# Reading a binder's interface: a small helical protein against a pentapeptide repeat target

The target is a pentapeptide repeat-containing protein from Actinomycetes, possibly one domain of a longer chain. Proteins of this family typically coil into a right-handed beta-helix.

Target sequence: GVDRRINDANQPGANLTGADLTDADLTGANLSHANLTGANLTTATMSGVFYDAATVWPKGFSPPPSRAAP

The binder is an 87-residue minibinder built from six helices.

Starting design: SPLKEFRKAVKSSSDKDKVIVKFFRKKVDKKFKGKYGEKAKKFSDEDIAEIVKKNGFEKLVEQGVSDIQLIISIEEILREIEKLIAQ

Computed backbone of the complex, before any changes:
Amino acid sequence: GVDRRINDANQPGANLTGADLTDADLTGANLSHANLTGANLTTATMSGVFYDAATVWPKGFSPPPSRAAP
Amino acid sequence: SPLKEFRKAVKSSSDKDKVIVKFFRKKVDKKFKGKYGEKAKKFSDEDIAEIVKKNGFEKLVEQGVSDIQLIISIEEILREIEKLIAQ
Repeated sequence: GVDRRINDANQPGANLTGADLTDADLTGANLSHANLTGANLTTATMSGVFYDAATVWPKGFSPPPSRAAP
Repeated sequence: SPLKEFRKAVKSSSDKDKVIVKFFRKKVDKKFKGKYGEKAKKFSDEDIAEIVKKNGFEKLVEQGVSDIQLIISIEEILREIEKLIAQ
């Protein structure tokens, strides 16, 4: 099927500050420039996520390896 | 996943607005009731419905947008609701 994440790739970094992402399916998500300060990523699925140096992670969170940029 | 179950509930419901409002009511209560007390309690289901509709949220669910796109919209709606509660 068509890659439904095309719109995500064209948006500025998401404001996810304080977001409840518990158990969220973020497979293949583009988190470049996203602000995840204070977000709860407990048990979120993060396979194939893309992110960059501008992505801000919650304190103490160890993100998985980033996928290659598309 | 919680969003998968939510999407399923919306798809199968004869009253999709009610399912969506109930979904947001739970988040509003969990996130704002402790911080804002009675102000959050006064923010009615009808108030939630108005904000949800204004933001076109039901259409995003129906279009099957990605979980990240849906979560961004959810958080935007919650921020708008918080501003209204806090005023």

All structures and outcomes here are computed, not measured: they are plausible predictions from a structural model, and no experiment has checked them.

In the starting model, helix 6 of the binder does most of the work, lying against target loops. Its I68 rests against the target's L26, A29 and L31, I71 against L21, I72 against A14 and L16, and E75 against A19. At the far end, the R79 side chain hydrogen-bonds to the backbone of N15. D67 sits against D25, a like charge. Elsewhere, P2 on helix 1 touches D23, and the K31 side chain on helix 2 hydrogen-bonds to the backbone of G18.

## 1. I71→R / E75→Y

Both edits fall on helix 6. I71 is a greasy side chain resting against the target's L21, and E75 lies against A19. The first becomes long and charged, the second large and aromatic.

This mutant ranks far lower than the starting design, which remains the parent sequence. The model no longer finds a dependable placement for the binder, so there are no new contacts to read. A likely factor is the charge of R71, which suits a leucine poorly, but the edits were not separated.

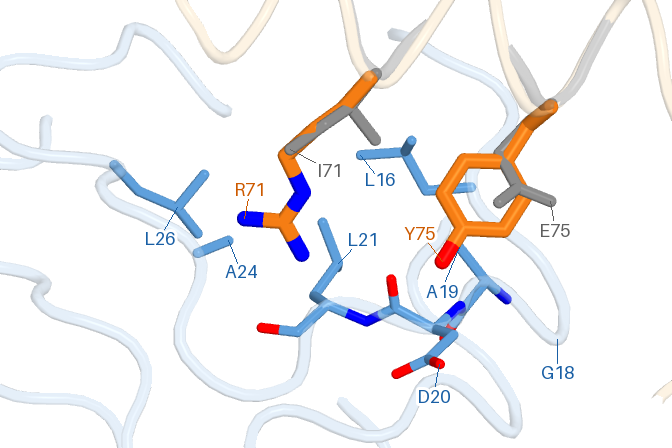
The I71→R and E75→Y edits, laid onto the earlier pose near L21 and A19 of the target (old side chains gray, new ones orange, target residues blue). The close-ups each come from a single predicted structure, whose polar contacts are dashed; the text goes by what most predictions agree on, which may be fewer bonds.

## 2. Q63→R / E75→R

Q63, on helix 5, has no steady contact with the target. E75 again starts against A19. Both become arginine, so one neutral and one acidic position turn basic.

By the score, the mutant is far inferior to the parent sequence, which stays in place. Again the binding pose dissolves into uncertainty. Reversing the charge at 75 may contribute, though the pair cannot say which edit matters more.

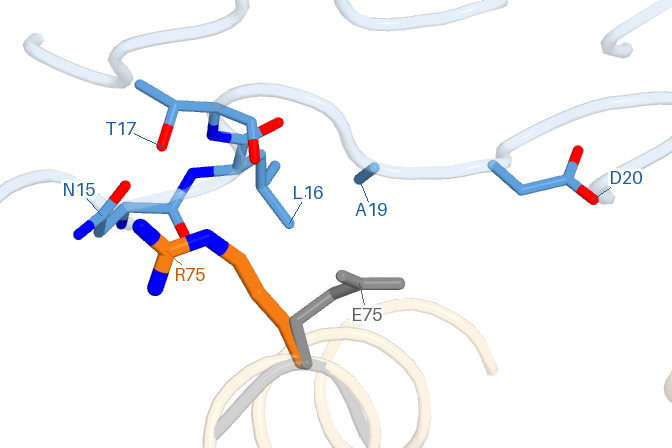
The E75→R edit, laid onto the earlier pose near A19 and D20 of the target.

## 3. G56→D / I71→V

G56 is in a loop and makes no steady target contact. I71 sits against L21, and valine trims it slightly while keeping it greasy.

The mutant is more likely to bind, by the model, and both edits are carried into the new parent sequence. V71 still rests against L21, while D56 touches nothing on the target. Perhaps the smaller side chain fits better here, but the contacts alone do not explain the gain.

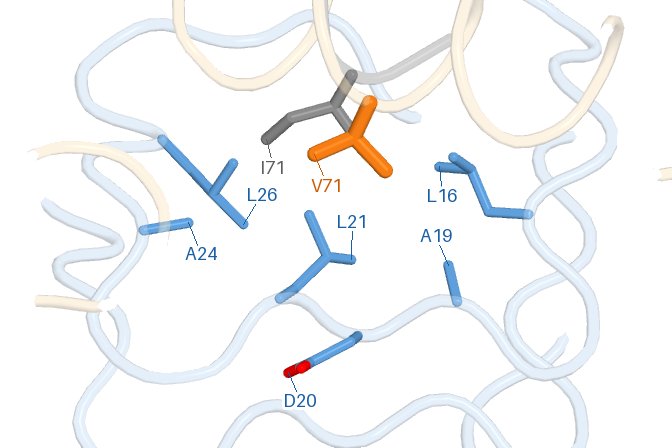
The I71→V edit beside L21 of the target.

## 4. I72→L / R79→A

I72 touches the target's Q11 and A14. R79 lies along N15, its side chain hydrogen-bonded to the backbone there. Leucine only redistributes the bulk at 72; alanine removes nearly the whole side chain at 79.

The modelled interaction becomes much weaker, and the parent sequence is kept. L72 still finds A14 and L16, but A79 reaches nothing, and I68 loses A29. The missing hydrogen bond is a reasonable suspect, although the change at 72 came with it.

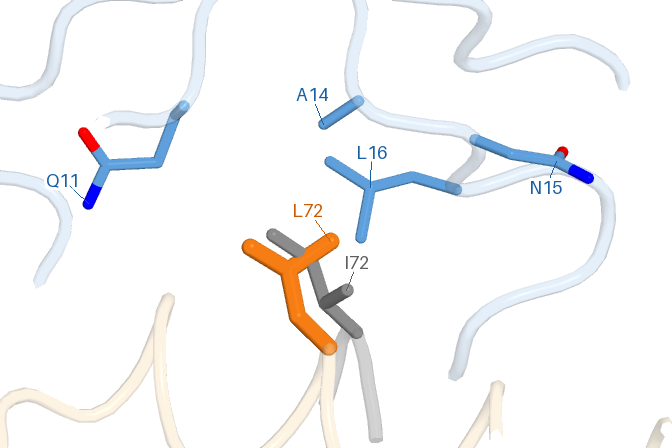
The I72→L edit near A14 and L16 of the target.

## 5. S1→Q / V71→I

S1, at the start of the chain, touches D23. V71 sits against L21, and this edit restores the isoleucine of the starting design.

The mutant ranks lower than the parent sequence, which therefore survives. I71 keeps its contact with L21, while Q1 only grazes D23. The result agrees with the earlier hint that valine is preferred at 71, yet the weakened contact at position 1 could also account for it.

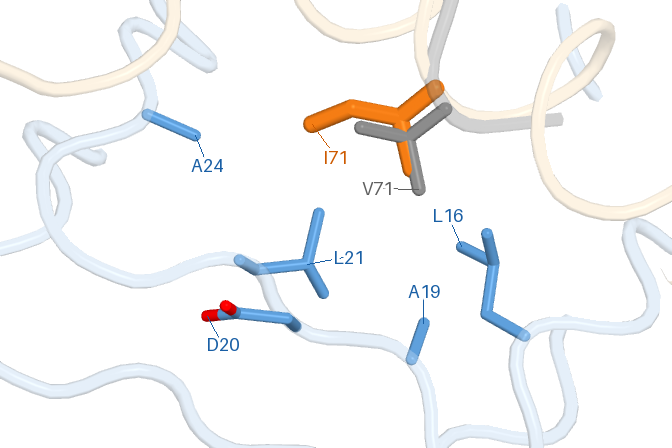
The V71→I edit beside L21 of the target.

## 6. L3→R / E75→D

L3, on helix 1, makes only light contact with A24. E75 sits against A19, and aspartate keeps its charge on a shorter side chain.

The outcome is a large drop in rank, so neither edit is kept. R3 looks busy: its side chain hydrogen-bonds to the backbone of D20 and T22 and lies against L21 and A24. Meanwhile D75 has only faint contacts with N15, T17 and A19, and R79 and I68 lose their touch on N15 and A29. New contacts in one place may not repay losses along helix 6.

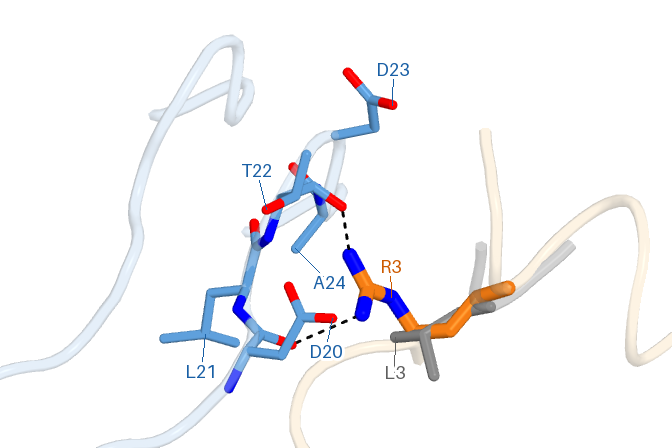
The L3→R edit near D20, L21, T22 and A24 of the target.

## 7. K27→L / I72→Y

K27, on helix 2, lightly touches D20, an acidic residue that suits its positive charge. I72 rests against Q11 and A14. The edits swap a charge for grease and a medium-sized side chain for a bulky aromatic ring.

By the model, this mutant is far less likely to bind than the parent sequence, which goes forward unchanged. No trustworthy placement emerges. Tyrosine may be too large for the space at 72, but the loss of charge at 27 is an equally open explanation.

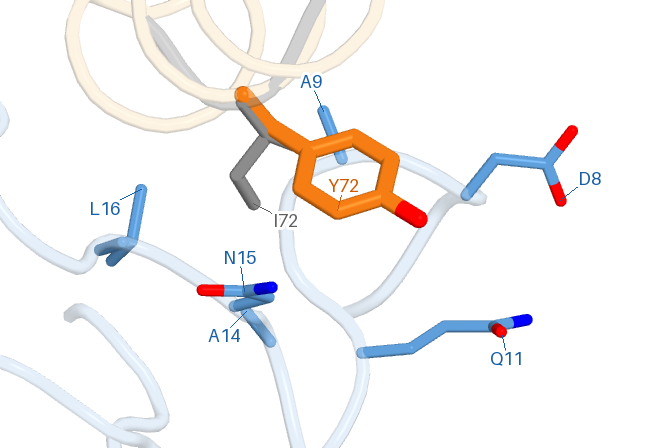
The I72→Y edit near Q11 and A14 of the target.

## 8. E62→S / E75→Y

E62, on helix 5, has no steady target contact. E75 still lies against A19, and here tyrosine is tried at 75 with a different partner.

The mutant falls far below the parent sequence and is set aside. Yet Y75 keeps A19 and adds a side-chain hydrogen bond to the backbone of D20. P2 does lose D23, but the contacts do not really explain so large a drop.

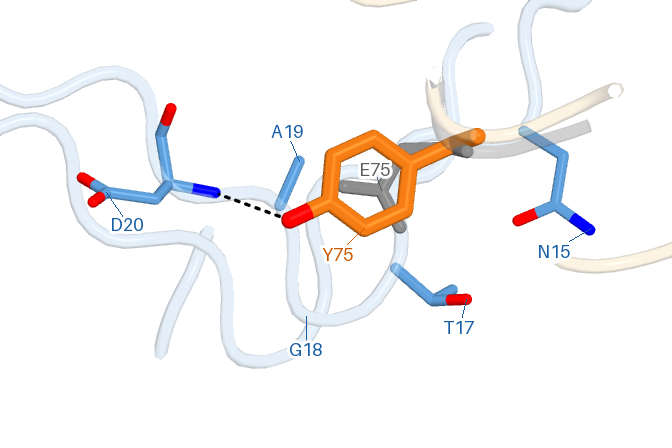
The E75→Y edit near A19 and D20 of the target.

## 9. V71→K / E75→K

V71 lies against L21, and E75 against A19. Two lysines now put positive charge at neighboring points on helix 6.

The predicted binding suffers badly, leaving the parent sequence as it was. The pose cannot be placed with any assurance. As with arginine at 71, a charged side chain is probably a poor partner for L21, though the edit at 75 clouds the comparison.

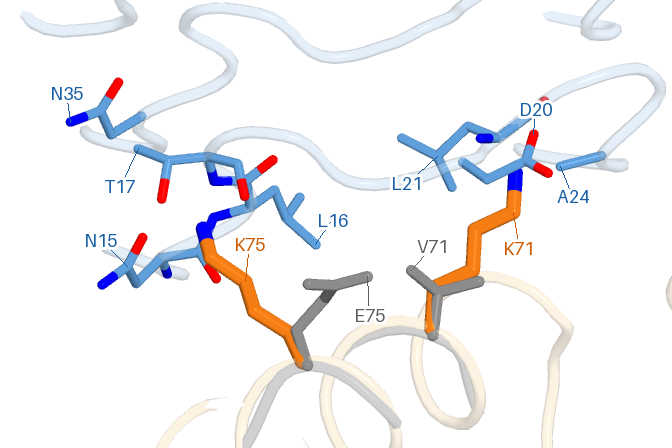
The V71→K and E75→K edits, laid onto the earlier pose near L21 and D20 of the target.

## 10. I68→A / R79→L

I68 sits among L16, L26, A29 and L31, a markedly greasy patch of the target. R79 hydrogen-bonds through its side chain to the backbone of N15. Alanine shrinks the first; leucine removes the polar end of the second.

The score puts this mutant far behind the parent sequence, so both edits are dropped. No reliable pose remains. Less greasy surface at 68 and no hydrogen bond at 79 are both plausible causes.

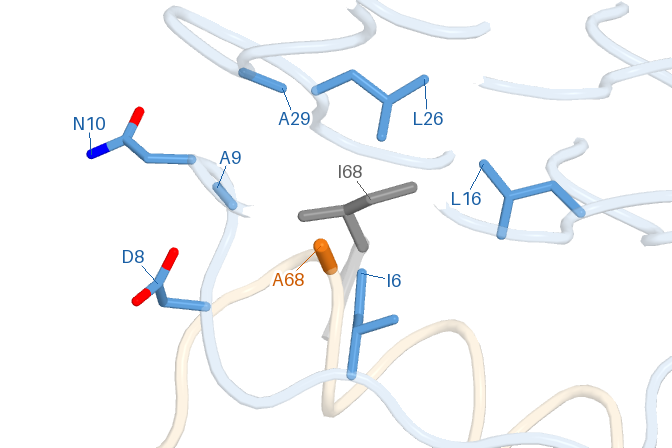
The I68→A edit near L16, L26 and A29 of the target.

## 11. F57→L / I68→L

F57, on helix 5, has no steady contact with the target. I68 occupies the greasy patch of L16, L26, A29 and L31, and leucine keeps its size and character while changing its shape.

The mutant is superior by the score and becomes the new parent sequence, with both edits retained. L68 contacts L26 and L31, fewer residues than before, and L57 contacts none. The contact list therefore does not account for the improvement.

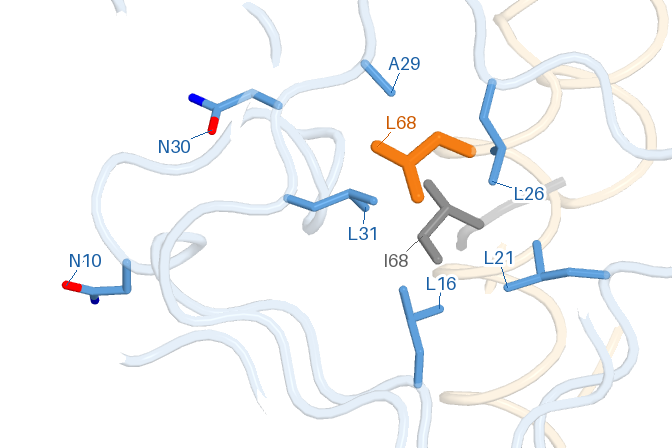
The I68→L edit near L26 and L31 of the target.

## 12. D67→H / E76→D

D67 sits against A24 and D25, its side chain hydrogen-bonded to the backbone of D25. E76 has no steady target contact. Histidine replaces an acid with a ring; aspartate merely shortens another acid.

This mutant ranks far lower, and the parent sequence holds. H67 preserves the hydrogen bond to D25, but the whole pose shifts and L68 loses L26. E75 gains a side-chain hydrogen bond to the backbone of D20. The lost greasy contact may matter more than the gained polar one.

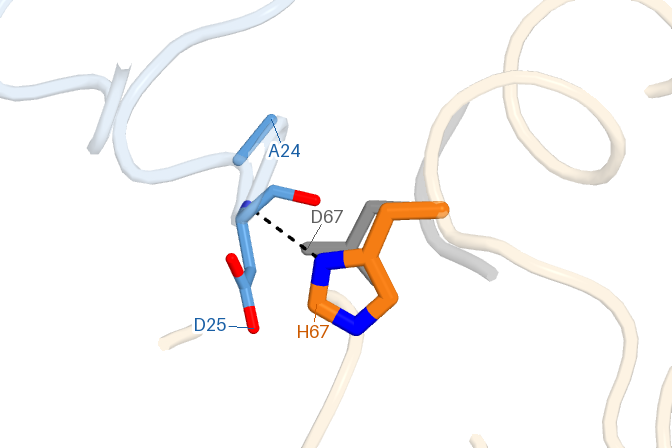
The D67→H edit near A24 and D25 of the target.

## 13. L60→Y / I72→A

L60, on helix 5, has no steady target contact. I72 rests against A14, and alanine cuts it down to a stub.

The modelled interaction gets weaker, though not as drastically as in many other mutants, and the parent sequence stays. Y60 reaches I6, while A72 leaves A14 and touches A9 instead. The lost bulk at 72 is a likely cost that the new aromatic contact does not cover.

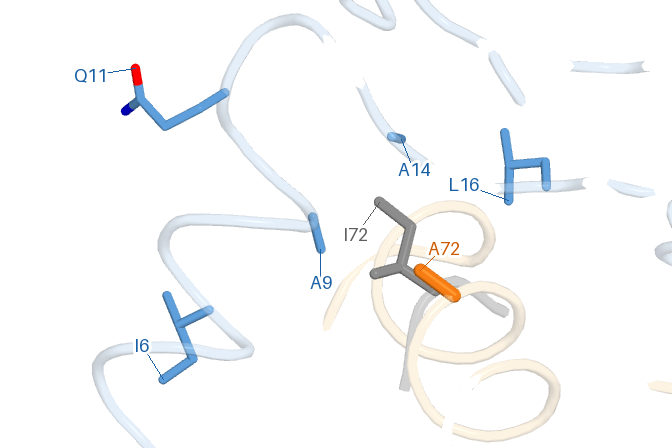
The I72→A edit near A9 and A14 of the target.

## 14. E75→Q / E76→L

E75 lies against A19; E76 makes no steady contact. Glutamine nearly matches glutamate in size but lacks its charge, and leucine turns 76 greasy.

The mutant is inferior by the score, so the parent sequence is retained. On paper the interface looks richer: Q75 keeps A19 and adds a side-chain hydrogen bond to the backbone of T17, L76 brushes R5, and P2 gains T22. These contacts do not explain the decline.

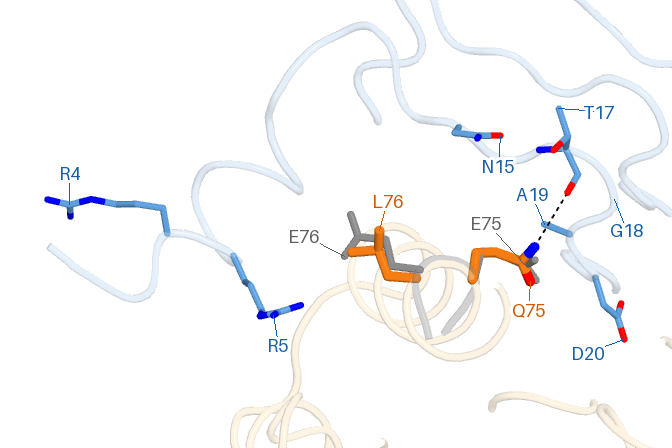
The E75→Q and E76→L edits near R5, T17 and A19 of the target.

## 15. L3→Q / L68→A

L3 has a light contact with A24. L68 sits against L26 and L31. One edit makes a greasy residue polar, and the other removes most of a side chain.

The model rates this mutant far less likely to bind, and the parent sequence is unchanged. Q3 touches A24 and A68 touches L26 and A29, but the pose shifts. K4 forms a salt bridge with D25, while D67 loses its hydrogen bond there. Lost bulk at 68 is a probable contributor.

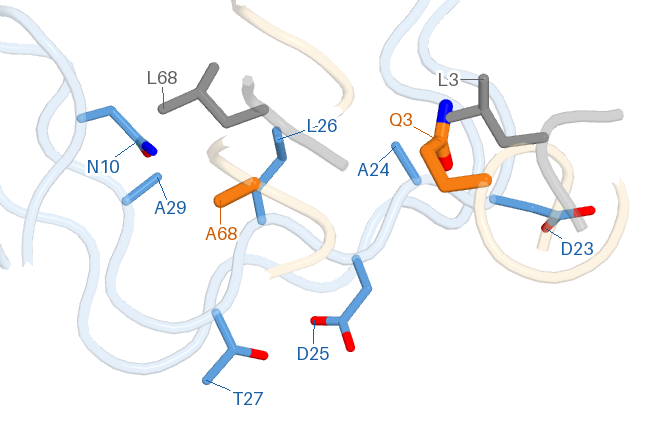
The L3→Q and L68→A edits near A24, L26 and A29 of the target.

## 16. K31→Y / D67→N

K31 hydrogen-bonds through its side chain to the backbone of G18, and D67 does the same to D25. Tyrosine brings a ring in place of a flexible charged chain; asparagine stays close to aspartate in size but is neutral.

The mutant drops far down the ranking, and neither edit is adopted. The model gives no firm pose. Disturbing two polar anchors together may be costly, but their shares cannot be divided.

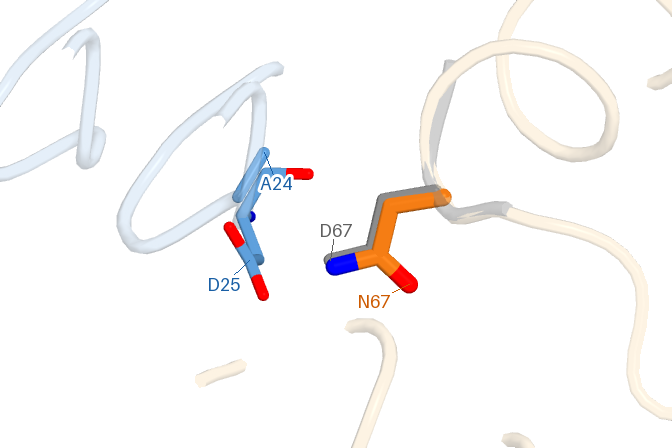
The D67→N edit, laid onto the earlier pose near A24 and D25 of the target.

## 17. E50→K / Q63→Y

E50, on helix 4, and Q63, on helix 5, both lack steady target contacts. The first switches from acid to base, and the second gains an aromatic ring.

The mutant ranks higher than the parent sequence, and both edits are kept. Y63 now rests against the target's I6. Nearby, K59 forms a salt bridge with D3 and also touches I6, and the backbone of N55 hydrogen-bonds to R5. S1 loses D23. The extra greasy contact with I6 probably helps, while K50 touches nothing directly.

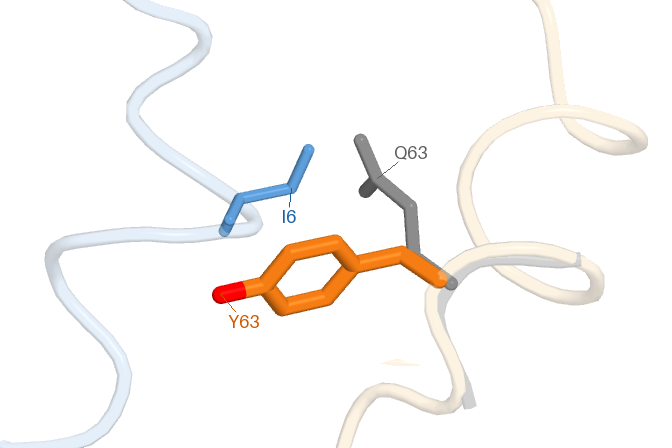
The Q63→Y edit beside I6 of the target.

## The final design

The last mutant is the overall best, and it ranks far above the starting design. It carries E50→K, G56→D, F57→L, Q63→Y, I68→L and I71→V.

Final design: SPLKEFRKAVKSSSDKDKVIVKFFRKKVDKKFKGKYGEKAKKFSDEDIAKIVKKNDLEKLVEYGVSDLQLVISIEEILREIEKLIAQ

Its interface is predicted with confidence. Helix 6 keeps its original footing, and helix 5 now adds contacts around R5 and I6.

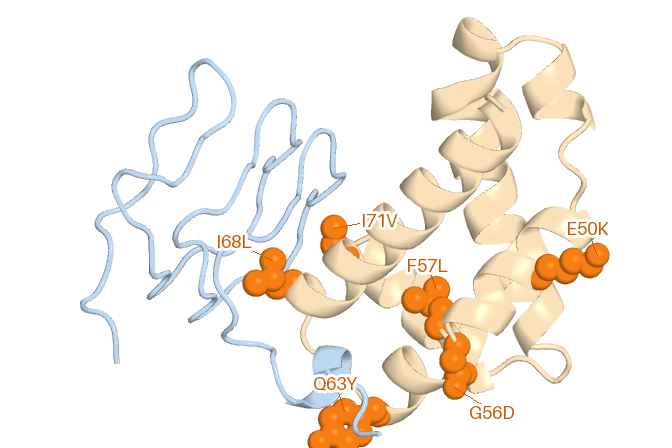
The whole final complex, with the target pale blue, the binder pale orange and the side chains that differ from the start shown as orange spheres.

## What this target wants from a binder

The predictions favor a greasy stripe along helix 6. Position 68 needs real bulk against L26 and L31: leucine appears in a better-ranked mutant, and alanine fails in both its trials. Position 71 needs a modest greasy side chain against L21. Valine looks better than isoleucine, and lysine and arginine look poor. At 72, isoleucine outlasts leucine, tyrosine and alanine. All these edits had partners, so some doubt remains.

Polar anchors frame that stripe. The predictions favor arginine at 79, reaching the backbone of N15, and aspartate at 67, reaching that of D25, despite the like charge nearby. Lysine at 31, reaching the backbone of G18, also seems worth keeping, on the evidence of one paired trial.

Glutamate at 75 is the firmest pattern and the least explained. Tyrosine, arginine, lysine, aspartate and glutamine all rank lower, even when they add hydrogen bonds. Counting contacts is therefore a weak guide here.

Finally, I6 offers room to grow: an aromatic side chain at 63 is favored, with lysine at 59 close to D3. What to avoid is charge against L21, lost bulk at 68, and trading helix 6 contacts for new ones elsewhere.